Our starting design is a 72-residue minibinder set against a YceI family protein from Mycobacteriales.

Target sequence: MFMNTSDRSHTEAVERTGVWKLDPATADIRFSARGLWGLLSVSGRFRHASGSMTWNQDGTASVLLEVQAASITTGMAMRDRHLRGAEFLDVQAHPVIIFSGHAIGHGETRLVVTGKLVVRDAAMEVQLDVEFEPDASGLVAATTARIDVSAFGVVPRSGIARPNVDLELRGRAHQTSSMP

Starting binder: MEIDLNKVKNDKDIKEVFDRLLEVFKERFKDFSYEKAVKEAVELLADGILIPELSDEVIDHIKKKLKEAESQ

The two are predicted to dock like this:
């Protein structure tokens, strides 16, 4: 036995240690909004994102997700053009939506990430409860969140509409380094 | 009764959503004047479809509904 007996007791944490990269082909970032007591719905997705997580030996992690704002789609070109425009995402001035956060260790299949979501020139604090499932070559991660988009200057004209958007994020990540 | 805005593809669909919203406001907000119901339906349509420029066909349809309110 080496003098580092405590290090051997952390074998499972060491296996996660390192840099994990999101496979952009698997990134699935969806949003939806409902209004008028559930009678109205609209949904869409972002087609392009990159991301990474650095998992430290002590079980903490840092997370970065970068979403290409211009990749927004709802299936209708005219609506998508408007969403990219200055009244909403303003993608020419703000091409990347950024989430950066950190995690405090949790159980084997979950991670609570607290961080900052930046859309356009505004930011809000967001907490994500991320679930992981191992597969043959990496991890599949999934999370959901509800965002009050009024923090980003998106305020409904109607007094009846609500500014909440539900997010669903899913993707596969692969470890690129066991030692950061 | 559900209105899925992802199915909106053309002016016909937009007019149908407007008509449906107008019916909802008339039914659920009985104290609204017809003119107020039309105005609220237009504003919620704009918020929901996220298409900033309505065609002349859609605008004429909304104007027709306003005229119906004046004749009733």
């Amino acid at each position: 036995m080496f003098m580092n007996t405590s290090d051997r007791s952390h074998t499972e944490a060491v296996e996660r240690t390192g840099v994990w990269k999101l496979d952009p082909a698997t990134a699935d970032i969806r949003f939806s909004a409902r209004g008028l007591w559930g009678l109205l719905s609209v949904s869409g997705r972002f087609r392009h994102a990159s991301g990474s997580m650095t998992w430290n030996q002590d079980g903490t992690a840092s997370v970065l997700l970068e979403v290409q704002a211009a990749s927004i789609t709802t299936g209708m070109a005219m609506r998508d053009r408007h969403l990219r425009g200055a009244e909403f995402l303003d993608v020419q001035a703000h091409p990347v939506i950024i989430f950066s956060g950190h995690a405090i260790g949790h159980g084997e299949t979950r991670l609570v990430v607290t961080g900052k979501l930046v859309v356009r020139d505004a930011a809000m604090e967001v907490q994500l409860d991320v679930e992981f499932e191992p597969d043959a070559s990496g991890l599949v991660a999934a999370t959901t969140a509800r965002i009050d988009v009024s923090a980003f200057g998106v305020v409904p004209r109607s007094g009846i509409a609500r500014p909440n958007v539900d997010l669903e994020l899913r993707g596969r990540a692969h470890q690129t380094s066991s030692m950061p | 009764m559900e209105i899925d805005l992802n199915k909106v593809k053309n002016d016909k669909d937009i007019k149908e959503v407007f008509d449906r919203l107008l019916e909802v406001f008339k039914e659920r907000f009985k104290d609204f004047s017809y003119e107020k119901a039309v105005k609220e339906a237009v504003e919620l349509l704009a918020d929901g479809i996220l298409i900033p420029e309505l065609s002349d066909e859609v605008i004429d349809h909304i104007k027709k509904k306003l005229k119906e309110a004046e004749s009733q």

The binder's N-terminal loop runs alongside a target strand, where its I3, L5 and N6 hydrogen-bond to the backbone from L39 to S43. Its first helix covers target W37, L39, L40 and I160. Its second brings D47 to target R157 and S158, and the following loop, L50 to P52, rests on the target helix bearing M78, R79 and H82. All structures and binding outcomes here come from computation, not experiment. Each mutant is compared with the template, the best binder so far.

Against the target, the E2->K mutant is predicted to perform on par with the template. Glutamate only grazes target L39, and lysine grazes G38 and L39, so charge seems to matter little here.

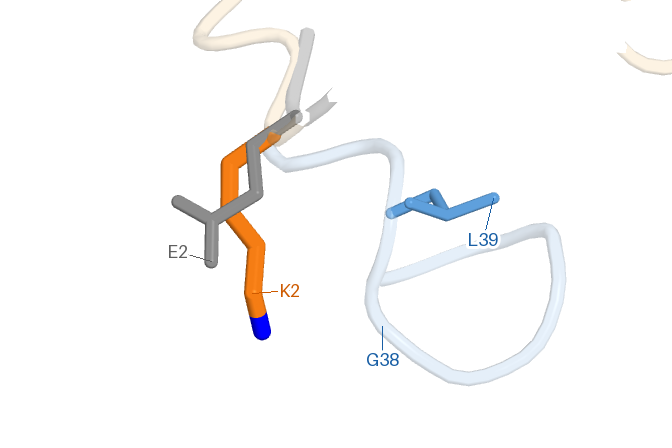
E2->K beside target G38 and L39, with the old side chain gray, the new one orange and target residues blue. Dashes in these pictures mark polar contacts in a single prediction; the text follows the consensus of the predictions, so the two can differ.

Carrying I49->L, the binder is improved in modelled binding, and this mutant becomes the template. Either side chain merely brushes target R79. The benefit may be indirect, since binder F32 now meets target I160 and binder L44 meets target A161.

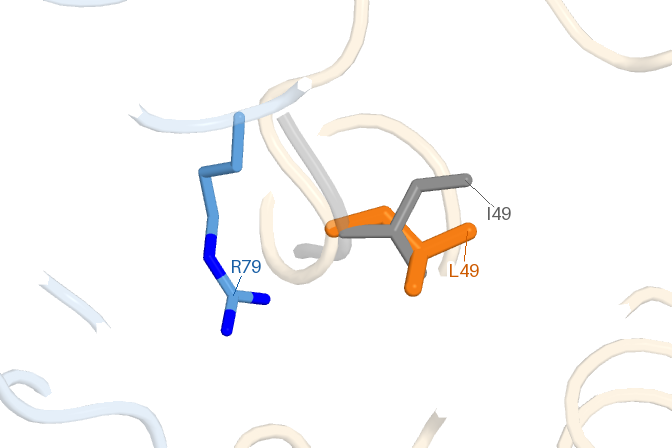
I49->L beside target R79.

The predicted affinity conferred by L5->I/I51->V/K64->E trails the template's. Binder L5 lay along target L40 to V42, I51 rested on target M76, M78 and R79, and K64 had no lasting contact. The mutant cannot be placed reliably, and we cannot apportion the blame from this result.

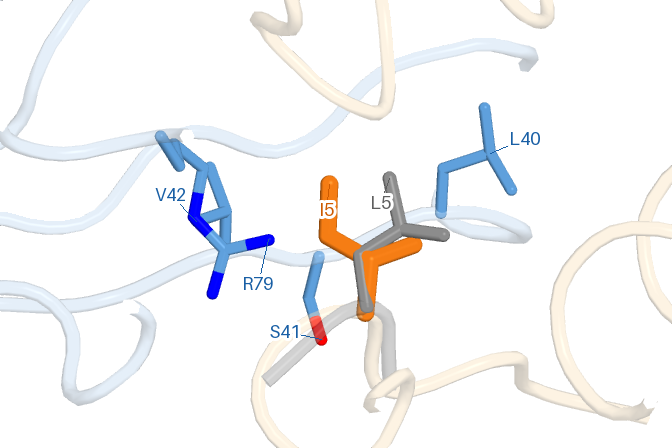
L5->I with target L40, S41, V42 and R79.

The single L5->I mutant is computed to perform worse than the template, again without a dependable binding mode. Isoleucine branches closer to the backbone than leucine does, which might disturb the pairing with target S41 in this particular sequence.

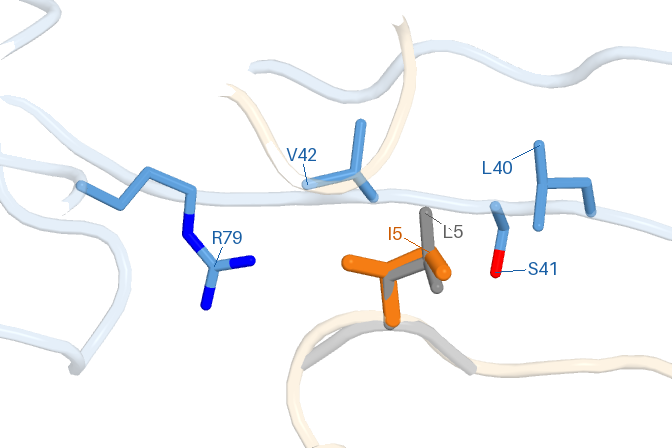
L5->I alone, near target L40 to V42 and R79.

Carrying E2->K/L5->I/K36->E, the binder is greatly improved in predicted binding, and all three replacements enter the template. K2 now lies against target S41 and R34, despite the arginine's like charge. I5 keeps the backbone pairing with target S41 and touches target L40, V42 and R79. E36, like the lysine before it, has no stable contact, while binder K9 gains a hydrogen bond to the target's G75 backbone. Recall that E2->K alone was neutral and L5->I alone was harmful. We can credit only the combination, and the contacts do not explain the reversal.

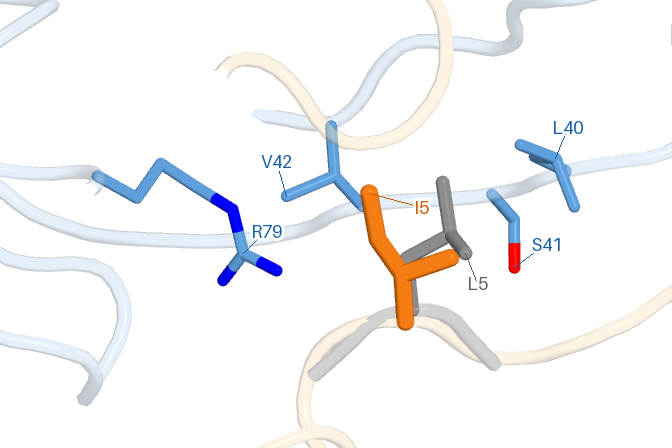
L5->I within the triple mutant, with target L40, S41, V42 and R79.

The expected affinity of L21->Y/V24->Y/R28->L falls far below the template's. Y21 hydrogen-bonds to the backbone of target L39 but gives up leucine's contact with target L36. Binder positions 24 and 28 keep their partners, yet F25 loses target W37. The bulky tyrosines may unsettle the helix on this hydrophobic patch.

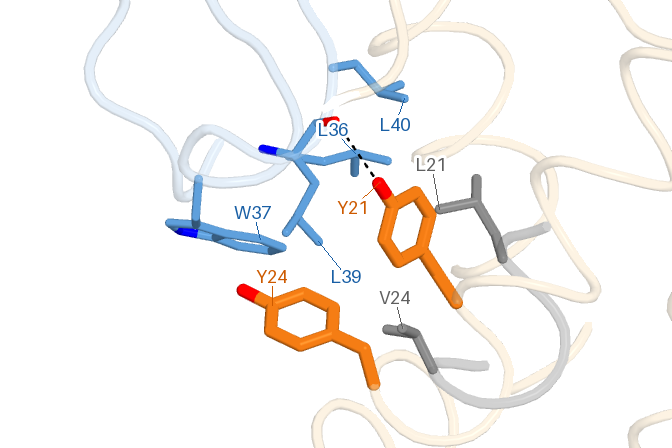
L21->Y/V24->Y with target L36, W37, L39 and L40.

Against the target, I3->M/D47->E/L50->W is predicted to perform far worse than the template. M3 preserves the strand pairing. E47 loses aspartate's salt bridge to target R157, and W50 leaves target F88 to reach F31, A33, V42 and L83. Touching more residues evidently need not mean a better fit.

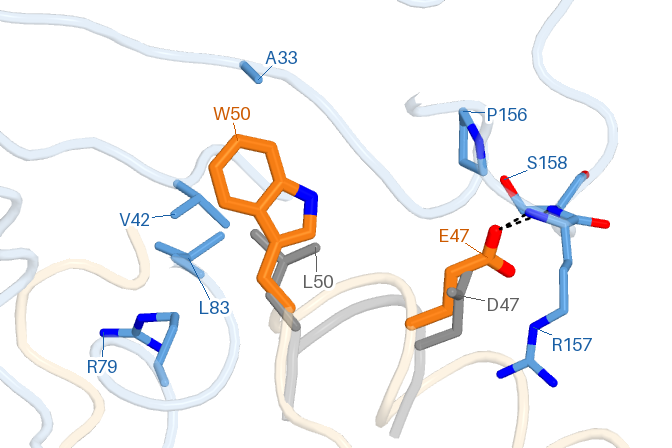
L50->W and D47->E with target A33, V42, R79, L83 and P156 to S158.

With K2->D, modelled binding is essentially unchanged, so the template keeps lysine. Aspartate turns a like-charge encounter with target R34 into a salt bridge and hydrogen-bonds to target S41. Binder D47 meanwhile loses its bond to the target's S158 backbone, perhaps offsetting the gain.

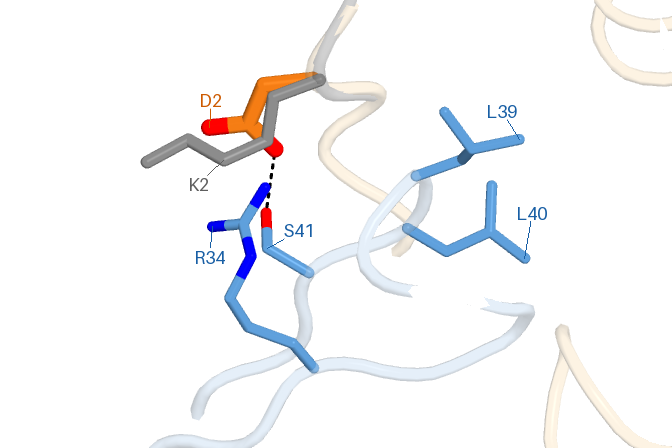
K2->D with target R34 and L39 to S41.

The predicted affinity conferred by L21->F trails the template's by a wide margin. Leucine touched target L36 and L39, whereas phenylalanine touches L39 and L40, and binder L44 also loses target L36. Both aromatics tried here forfeit that partner, suggesting a space better shaped for leucine.

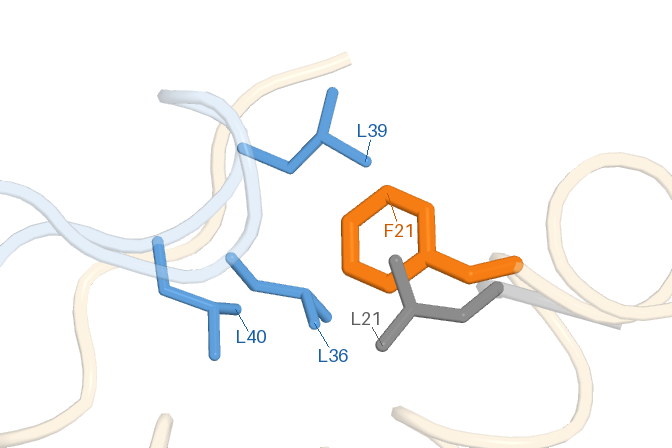
L21->F with target L36, L39 and L40.

The D47->E mutant is computed to perform about as well as the template, which stays as it is. Glutamate retains the hydrogen bonds to the backbone of target R157 and S158. It loses the salt bridge to that arginine, but binder E40 and E43 form their own, plausibly compensating.

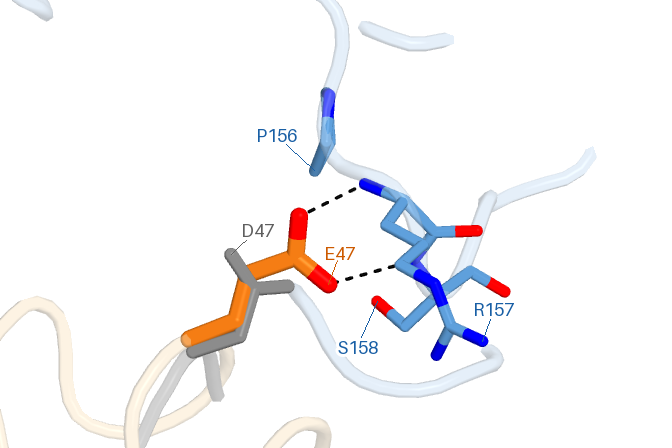
D47->E with target P156, R157 and S158.

Carrying M1->K/K9->Y/L50->W, the binder is severely impaired in predicted binding and finds no trustworthy placement. M1 was peripheral, K9 bonded to the backbone of target G75, and L50 sat against target R79 and F88. Tryptophan at position 50 has now appeared in two large losses, which is suspicious, though neither isolates it.

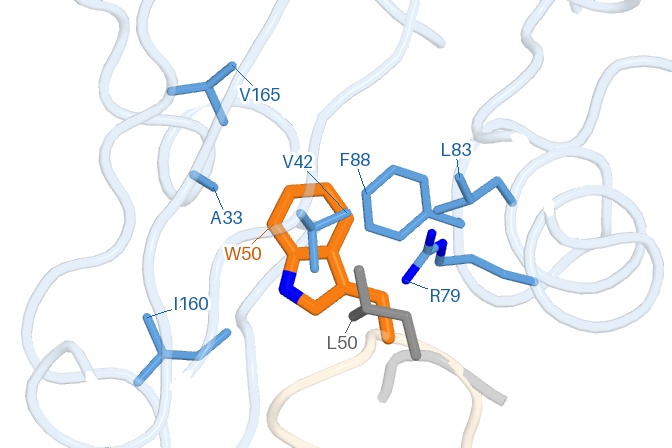
L50->W with target A33, V42, R79, L83, F88, I160 and V165.

The computed affinity of V8->P/R28->A/D47->E lags far behind the template's. P8 loses valine's light touch on target R79, and binder I5 stops packing there too. A28 still reaches target W37, while E47 holds target R157 but releases S158. Because D47->E alone was tolerated, the other replacements, or the combination, probably carry the cost.

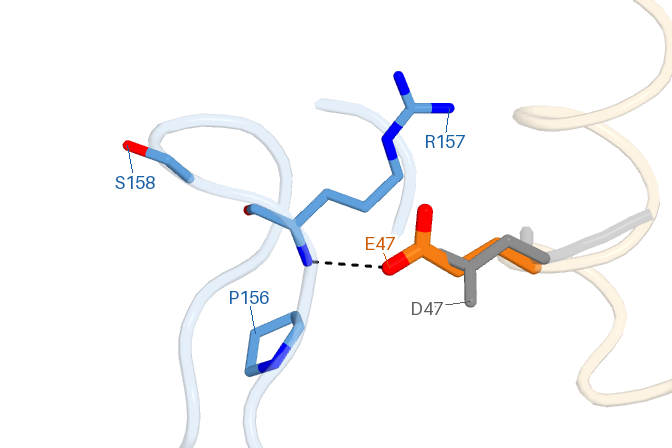
D47->E within the triple mutant, beside target P156 to S158.

Against the target, V8->D is expected to perform far worse than the template. Valine only skimmed target M76 and R79, and aspartate makes no lasting contact. Notice the neighbours, however: binder I5 no longer packs against target R79, and binder N6 loses target V42 and T74. Valine may therefore help hold the binding loop in shape.

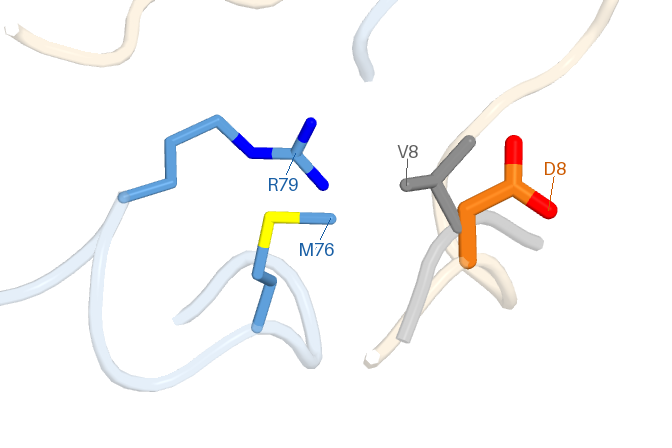
V8->D near target M76 and R79.

With I3->F/N6->E/V17->W, modelled binding is much weaker than the template's. F3 keeps the backbone pairing but loses target L40, which W17 now presses against. E6 gives up asparagine's hydrogen bonds to target S43 and T74. An amide can donate hydrogen bonds and a carboxylate cannot, which may account for part of the loss.

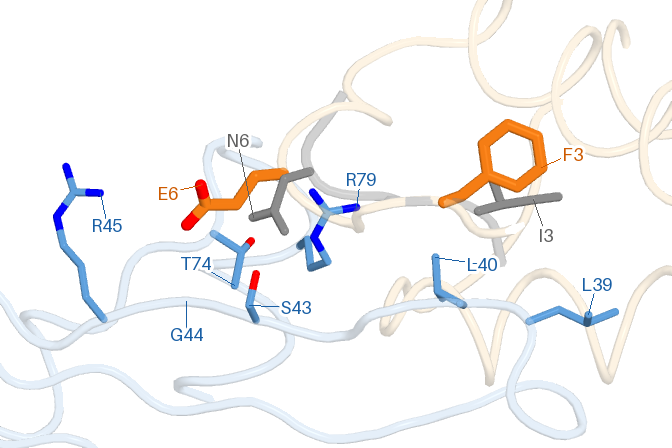
N6->E and I3->F with target L39, L40, S43 to R45, T74 and R79.

The predicted affinity conferred by V8->E/F25->L/G48->L falls far short of the template's, and no reliable complex emerges. F25 had covered target L36 and W37, while G48 lay close to target L40 and S158. Another acid at position 8, a lost ring and added bulk in place of glycine could each contribute.

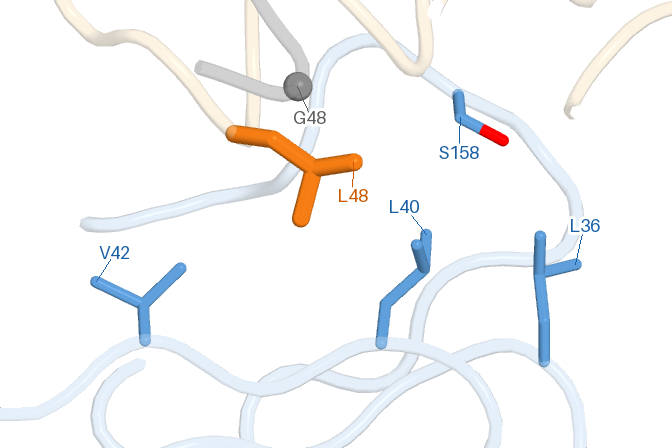
G48->L with target L36, L40, V42 and S158.

The P52->I mutant is computed to perform far worse than the template and cannot be positioned with confidence. Proline rested on target M78 and H82. Its ring also restricts the backbone, so it may organise the loop that presents binder L50 and I51.

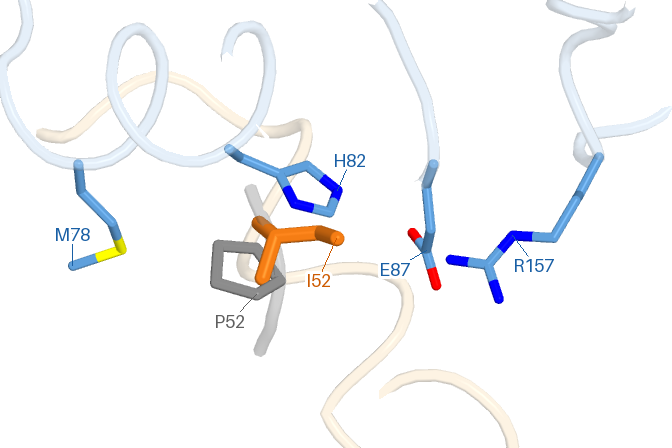
P52->I laid onto the template's pose, with target M78, H82, E87 and R157.

The best design overall is E2->K/L5->I/K36->E/I49->L, predicted to bind far better than the start, with a confidently modelled interface.

Final binder: MKIDINKVKNDKDIKEVFDRLLEVFKERFKDFSYEEAVKEAVELLADGLLIPELSDEVIDHIKKKLKEAESQ

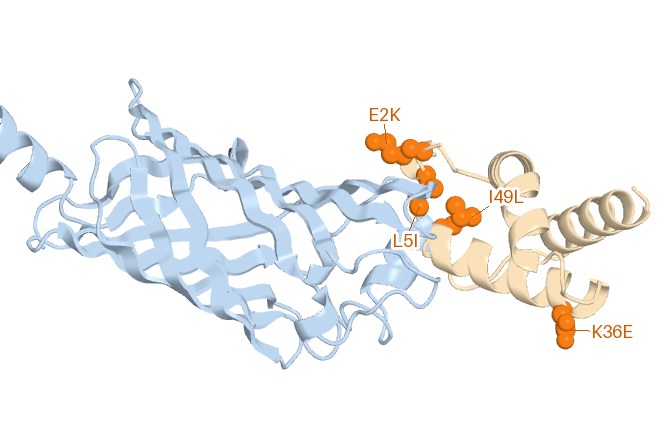
The final complex, with the target pale blue, the binder pale orange and side chains that differ from the start as orange spheres.

What, then, does this target want? The predictions favor an N-terminal loop paired with the target's L39 to S43 strand, with aliphatic side chains at binder positions 3 and 5, a hydrogen-bonding asparagine at 6 and a supporting valine at 8. Isoleucine at 5 is favored only in combination, having entered with K2 and E36. Over target L36, W37 and L39, they favor the binder's hydrophobic L21, V24, F25 and L44, flanked by R28. Either acid at binder position 47 suits target R157 and S158, and position 2 accepts either charge. Near the target's M78 to H82 helix, they favor leucine at binder position 49, followed by nonpolar L50 and I51 and rigid P52.

The clearest things to avoid in the binder are an aromatic at 21, an acid at 8 and isoleucine in place of P52. Tryptophan at 50, glutamate at 6 and bulk at 48 also look unfavorable in the predictions, although each was seen only alongside other replacements.